Student: Which surface of the target does this antibody Fv cover? The target is a small ubiquitin-related modifier from Dendrobium.

Its sequence is: MSGTNAGEEKKQDQGGTHINLKVKGQDGNELFFRIKRNTQLKKLINAYCERQSIGSDSIAFLFDGRRIGGEQTPHELEMEDGDEIDAMLHQIGG

The starting design is: VH: QVQLLESGAVLARPGTSVKISCKASGFTITDSVFHWVKQRPGQGLEWIGGNHQKYEVEMYDPKFQGRVTITADTSTSTVFMELSSLRSEDTAVYYCAREEPKNLDYWGQGTLVTVSS VL: DIQMTQSPSSLSASVGDRVTITCKASQDVSKKLSWYQQKPEKAPKSLIYYASRLADGVPSRFSGSGSGTDYTLTISSLQPEDFATYYCLQLRHSPWTFGGGTKVEIK

The predicted pose of the binder on its target:
């Protein structure tokens, strides 16, 4: 007999509206962000870039090895809690 | 002048929650970044997390993730920290601080939270 | 987590002495390092940020230096009001971590 808690909807799960993401730079630095799953990733990108004092046009962000854009959301990319984003400098140099 | 005024001391029981406020004056909090810092009696400083109002993101030390929520109410110029599932090691003074980039330039006076069984 | 090793943990000095406090990071923090002063039962006060920039209203006898993993706070001529505990903070790698503190006592 299957339990009633299988397939329960997530109406009380406030953690389902937010996701924790780790952004990791090439030098091994890490920043941990919590954002809504339906928020455009440009907000996270802008927060990261401001904290690192780096222009957003000089850095690329990758999820599962694929470049992500600012208009995408964690929901659209099927990100899960604790997922990692790699931040990589373009080879623009100083 | 910039001032951060925290709420009064709290006596709490284990397993409950506490919500501490930090009222800002002398500047606009909508573009500001705020942080919370813990200091246990006789011990050093420990960063808990922060709230980036401008970008609508939060940052937390993983040790506090799941138990802490940092929010802001711009209409009252107040930042909050809520800490749940309290335990005895949560007895500490909790400071709010404003960040100018790479500097915690203004601090609240601290809020003592005492967790006793 | 980045370990911030602050040395010494305490010291005793006389008014007028030159005091040097060091902070060593377990990884490069790229000058994203700040220094704070805390007097007993008071909130911390900003002294130095970005390794070497003096915060507003801080006397010029305070200075900061360093790069990479090694950072120093110097008080060129210790005054009676400098009796306090000093902390470094790295702001490069999440979570942000403080040094363990250096208590400066007047001899």

Tutor: It covers a strand, roughly Asn29 to Ile35, and the helix beside it, from Lys43 to Gln52. Hydrophobic residues such as Leu31 and Phe33 lie among charged ones such as Arg34, Lys43 and Arg51. Binder residues carry the label VH or VL and are numbered sequentially along each chain. Every structure and outcome here is a computed prediction, untested by experiment.

Student: What happens in the trial of VL Ser94 to Tyr, in CDR-L3?

Tutor: It is predicted to bind much more weakly than the starting design. The serine lies against the target's Leu31 and Phe32, with a main-chain hydrogen bond to Glu30. The tyrosine variant has no reliable placement, so its contacts are unknown. A large ring probably cannot fit so close to the strand.

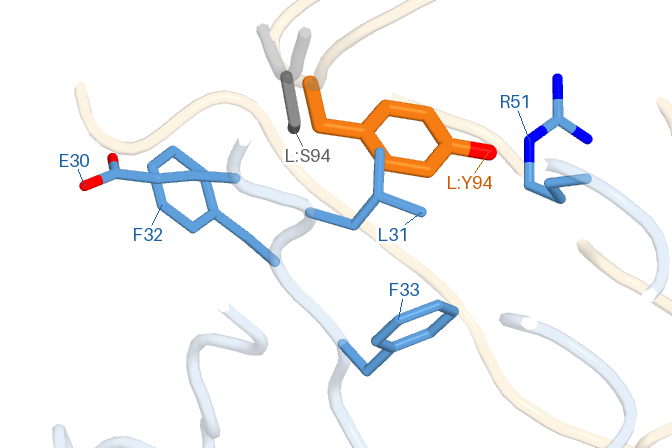
VL Ser94 to Tyr near Glu30, Leu31, Phe32, Phe33 and Arg51, with the old side chain gray, the new one orange and target residues blue. Each close-up shows one of several predicted models, with close polar atoms joined by dashes; the text goes by what most predictions agree on, which may be fewer bonds.

Student: And VH Glu99 to Leu, in CDR-H3?

Tutor: The predicted effect is strongly negative. The glutamate forms a salt bridge with the target's Arg51, and with leucine the binding mode becomes uncertain. A hydrocarbon side chain likely leaves that positive charge without a partner.

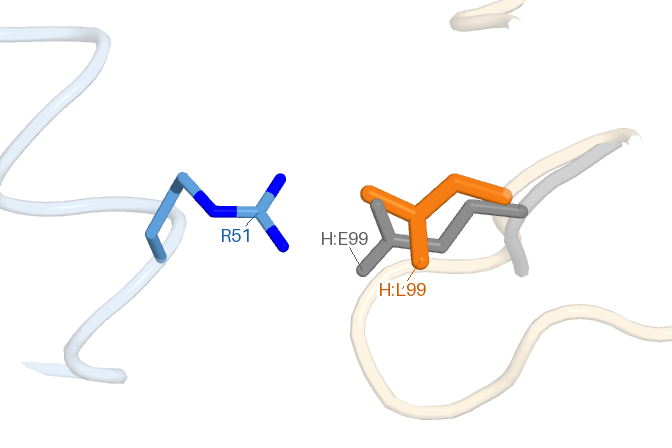
VH Glu99 to Leu beside the target's Arg51, overlaid on the earlier pose.

Student: How does VH Val57 to Met fare, in CDR-H2?

Tutor: It scores far below the running best. Valine nestles against the target's Phe33 and Ile35, while the methionine variant cannot be placed with confidence. Both are hydrophobic, so shape is the likelier issue: methionine is longer and more flexible.

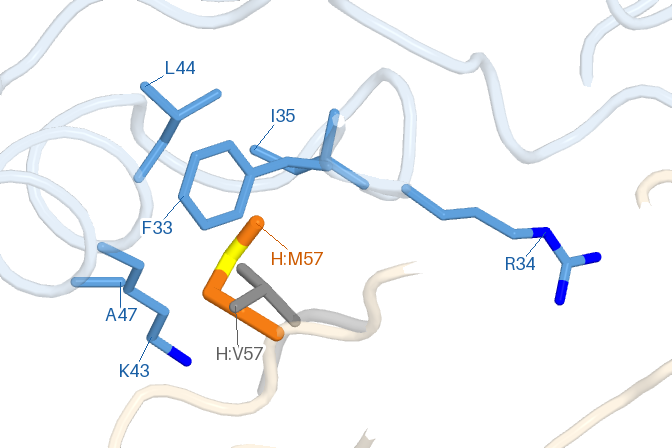
VH Val57 to Met among the target's Phe33, Arg34, Ile35, Lys43, Leu44 and Ala47.

Student: What about VH Tyr55 to Asn, in the same loop?

Tutor: That is predicted to impair binding. The tyrosine lies along the target's helix at Asn46, Ala47 and Glu50, and hydrogen-bonds to Glu50. No dependable complex emerges with asparagine, which can form hydrogen bonds but presumably lacks the reach and breadth of the ring.

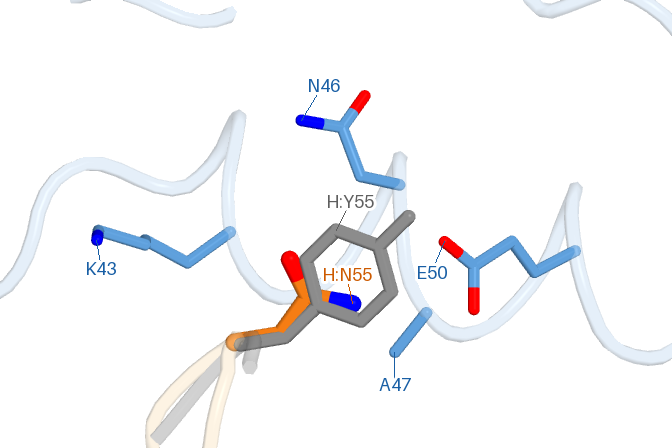
VH Tyr55 to Asn facing the target's Lys43, Asn46, Ala47 and Glu50.

Student: What does VH Val57 to Phe do?

Tutor: It is computed to be highly unfavorable. Valine's fit against the target's Phe33 and Ile35 again gives way to an uncertain arrangement. Together with methionine, this suggests a hydrophobic site with little spare room.

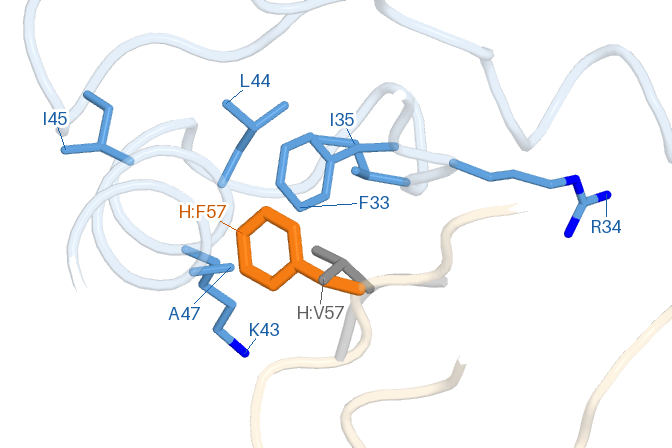
VH Val57 to Phe near the target's Phe33, Arg34, Ile35, Lys43, Leu44, Ile45 and Ala47, overlaid on the earlier pose.

Student: And the trial of VH Glu99 to Gly?

Tutor: Binding is predicted to be much weaker. Glycine has no side chain to pair with the target's Arg51, and the binder finds no clear position. Since removing the side chain also fails, leucine's bulk is unlikely to be the whole explanation for its result.

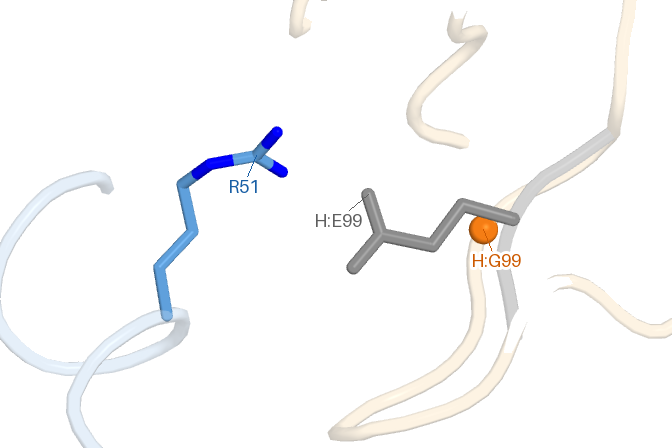
VH Glu99 to Gly beside the target's Arg51.

Student: How about VH Tyr55 to Ser?

Tutor: This variant scores far below the running best. Serine keeps a hydroxyl, but on a side chain probably too short to span the target's Asn46, Ala47 and Glu50 as tyrosine does. Its own contacts cannot be read, because the pose is unreliable.

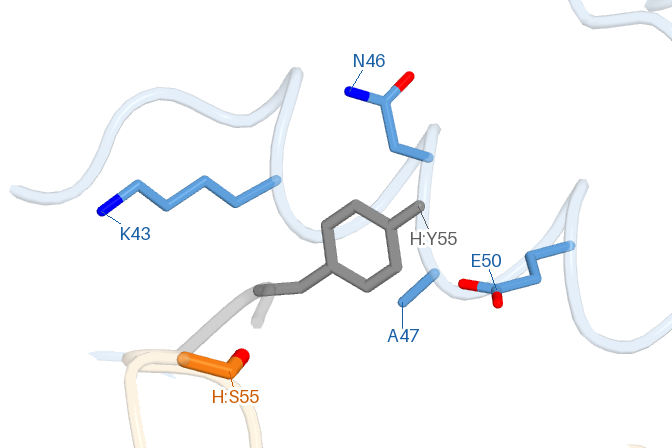
VH Tyr55 to Ser facing the target's Lys43, Asn46, Ala47 and Glu50.

Student: What comes of VL Trp96 to Tyr, in CDR-L3?

Tutor: It is predicted to bind much more tightly, and becomes the running best. Tryptophan only rests against the target's Arg51. Tyrosine keeps that contact, adds a hydrogen bond to Arg51 and also touches Leu31, while VH Val57 gains contact with the target's Ala47. A smaller ring with a hydroxyl seems to suit arginine, which offers both a flat face and hydrogen-bond donors.

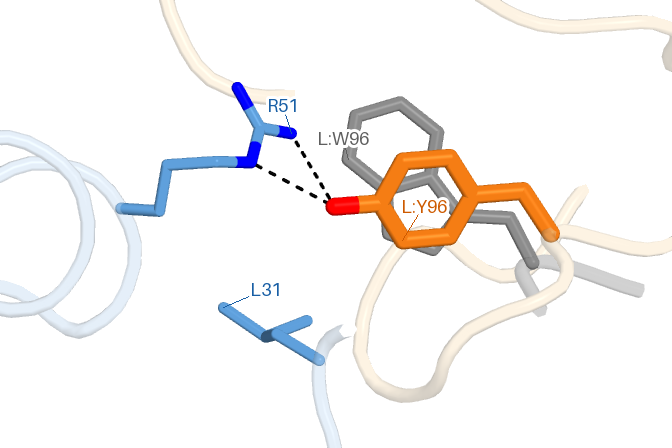
VL Trp96 to Tyr beside the target's Leu31 and Arg51.

Student: From there, what about VL Tyr96 to Arg?

Tutor: The predicted effect is negative, and large. In place of tyrosine's contacts with the target's Leu31 and Arg51, there is no trustworthy pose. The substitution removes the aromatic ring and puts a positive charge near Arg51, so lost packing and repulsion may both contribute.

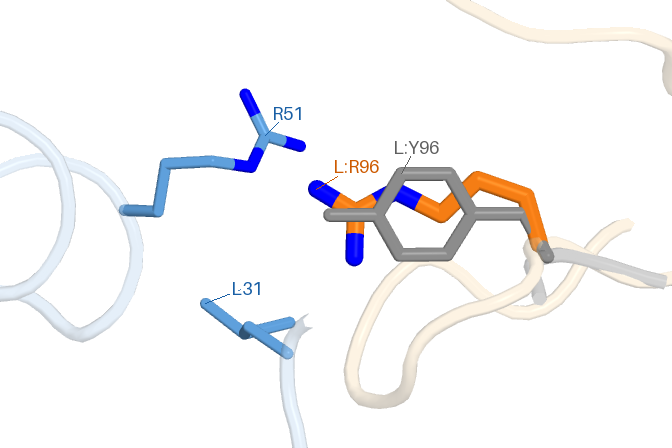
VL Tyr96 to Arg near the target's Leu31 and Arg51, overlaid on the earlier pose.

Student: And VH Glu58 to Asn, in CDR-H2?

Tutor: It is predicted to impair binding severely. Glutamate holds the target's Arg34 through both a main-chain hydrogen bond and a salt bridge, and asparagine keeps only the first. VH Tyr55 gains contact with the target's Lys43, but VH Val57 loses Ala47 and VL Ser94 loses a hydrogen bond to the Phe32 backbone. The charge pair appears to matter even when the backbones stay paired.

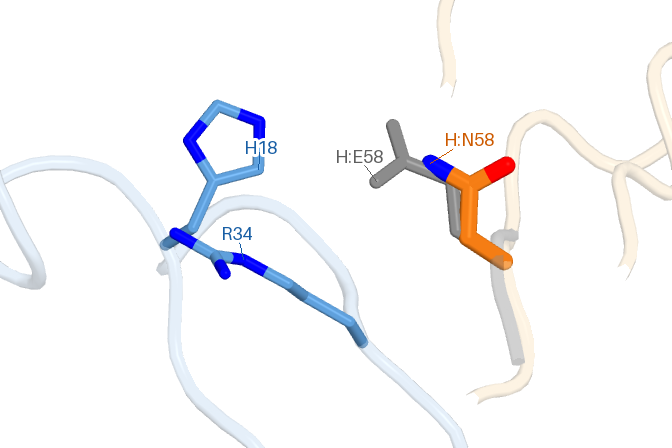
VH Glu58 to Asn near the target's His18 and Arg34.

Student: What happens with VH Glu99 to Met?

Tutor: That is computed to be very unfavorable. Methionine has the length to approach the target's Arg51 but cannot replace the salt bridge, and the complex is poorly defined. Reach alone seems insufficient.

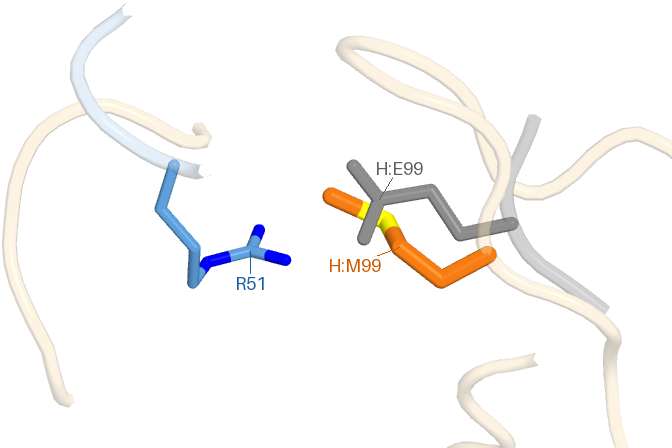
VH Glu99 to Met beside the target's Arg51, overlaid on the earlier pose.

Student: How does a trial combining VH Lys54 to Tyr and VL Lys32 to Tyr turn out?

Tutor: The pair scores far below the running best. VH position 54, in CDR-H2, only grazes the target's Lys43 with either residue. In CDR-L1, VL Lys32 brushes the target's Arg51, whereas tyrosine hydrogen-bonds to Ser53. These contacts do not explain the drop, and neither substitution can be blamed alone.

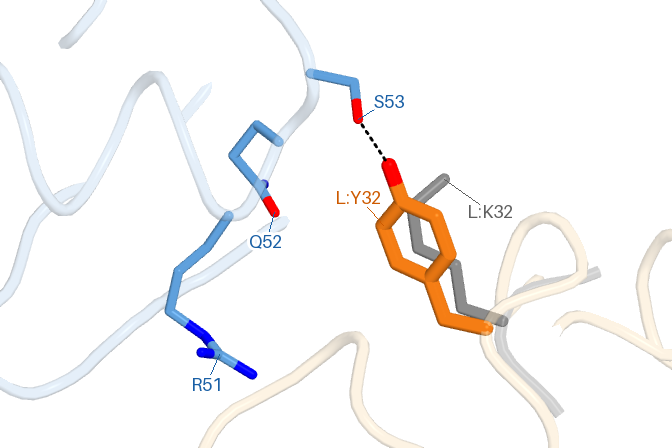
VL Lys32 to Tyr near the target's Arg51, Gln52 and Ser53.

Student: What about VH Glu99 to Gln?

Tutor: Much weaker binding is predicted. The salt bridge to the target's Arg51 is no longer possible, and no convincing pose remains. Glutamine has nearly the shape of glutamate and can still hydrogen-bond, so the negative charge is probably what all the replacements here are missing.

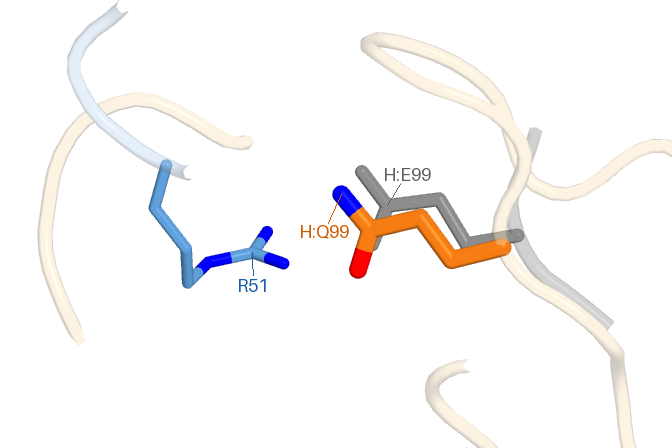
VH Glu99 to Gln beside the target's Arg51, overlaid on the earlier pose.

Student: And VH His52 to Asp together with VL Lys32 to Tyr?

Tutor: This pair is predicted to improve binding, and both substitutions enter the running best. In CDR-H2, VH His52 only skims the target's Glu50, and aspartate makes no lasting contact. VL Tyr32 trades lysine's faint contact with Arg51 for a hydrogen bond to the target's Gln52 backbone, and VL Arg92 gains a hydrogen bond to Gln52 too. Better hold on the end of the helix may be the reason. Still, the same tyrosine appears in the earlier, unfavorable pair, and neither substitution is tried alone, so the credit cannot be divided.

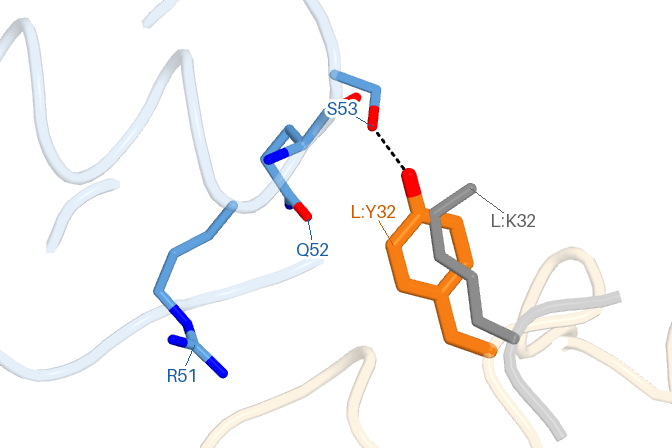
VL Lys32 to Tyr beside the target's Arg51, Gln52 and Ser53.

Student: What does VL Ser94 to Ala do?

Tutor: The predicted effect is positive, so alanine is carried forward, and the pose shifts. Serine touches the target's Leu31 and Phe32 and hydrogen-bonds to the backbones of Glu30 and Phe32. Alanine keeps Leu31, but its main chain now bonds to Asn29, Gln52 and the Arg51 backbone.

Elsewhere, VH Trp47 reaches the target's Leu31 and VH Tyr55 reaches Lys43. There are costs: VH Asp52 nears the like-charged Glu50, VH Val57 leaves Ala47, VL Tyr32 loses its bond to Gln52, and VL Arg92 loses a salt bridge with the target's Asp27. Dropping the hydroxyl may let the loop settle differently, with the gain spread across the interface.

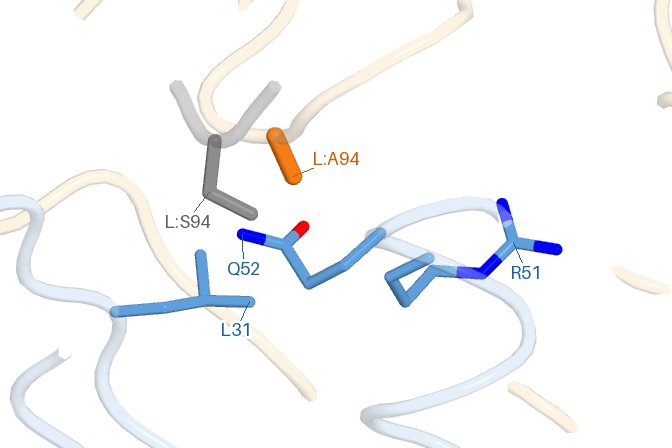
VL Ser94 to Ala near the target's Leu31, Arg51 and Gln52, with the earlier binder overlaid on the variant's pose.

Student: And VL Ala94 to Asn?

Tutor: It is predicted to bind far more weakly. Asparagine touches the target's Leu31 and Phe32 and hydrogen-bonds to the Phe32 backbone, much as serine does, but lacks alanine's main-chain bonds. VH Lys102 gains a bond to the Arg51 backbone, while VH Trp47, VH Tyr60 and VH Pro62 lose packing against the target's Leu31, Phe32 and Glu30, respectively. Taken with tyrosine, this suggests that the position needs to stay small.

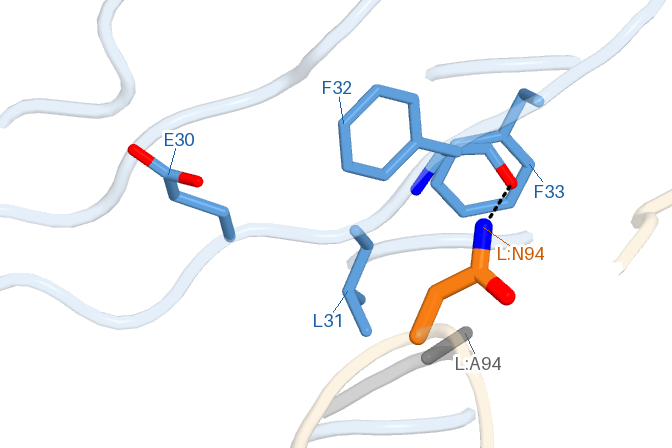
VL Ala94 to Asn near the target's Glu30, Leu31, Phe32 and Phe33, with the earlier binder overlaid on the variant's pose.

Student: What about VL Tyr32 to Asp with VL Arg92 to Gly?

Tutor: Predicted binding is essentially unchanged, and the running best stays. Both original side chains rest against the target's Ser53. Aspartate hardly reaches it, while glycine, in CDR-L3, keeps only the main-chain hydrogen bond. VH Tyr55 and VH Lys102 lose contacts with the target's Glu50, but VH Lys102 also no longer sits near the like-charged Arg51. Either these changes offset one another, or the two side chains contribute little in this pose.

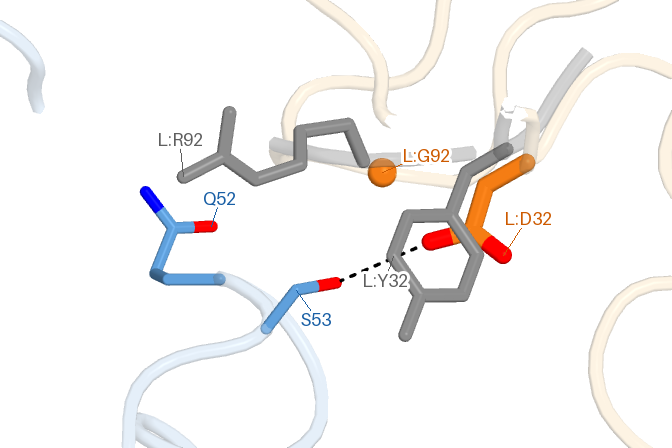
VL Arg92 to Gly and VL Tyr32 to Asp near the target's Gln52 and Ser53.

Student: Which design is best overall?

Tutor: The one carrying VH His52 to Asp, VL Lys32 to Tyr, VL Ser94 to Ala and VL Trp96 to Tyr. It is predicted to bind much more tightly than the start, with a confidently modelled interface.

Its sequence is: VH: QVQLLESGAVLARPGTSVKISCKASGFTITDSVFHWVKQRPGQGLEWIGGNDQKYEVEMYDPKFQGRVTITADTSTSTVFMELSSLRSEDTAVYYCAREEPKNLDYWGQGTLVTVSS VL: DIQMTQSPSSLSASVGDRVTITCKASQDVSKYLSWYQQKPEKAPKSLIYYASRLADGVPSRFSGSGSGTDYTLTISSLQPEDFATYYCLQLRHAPYTFGGGTKVEIK

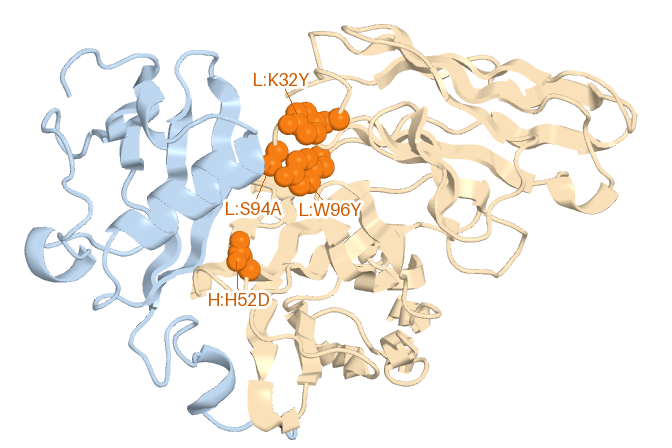
The final complex, with the target pale blue, the binder pale orange and side chains that differ from the start as orange spheres.

Student: So what does this target want from a binder?

Tutor: The predictions favor acidic partners for its arginines: VH Glu99 for Arg51 and VH Glu58 for Arg34. Arg51 also favors an aromatic neighbor that can hydrogen-bond, VL Tyr96. The target's Phe33 and Ile35 suit the compact, hydrophobic VH Val57, and the helix face suits the broad ring of VH Tyr55. Beside the target's Leu31, the small VL Ala94 does best, bonding through its main chain.

The predictions disfavor neutralizing either glutamate, enlarging VH position 57 or VL position 94, shrinking VH Tyr55, and placing a positive charge at VL position 96. The edge near the target's Ser53 appears more tolerant.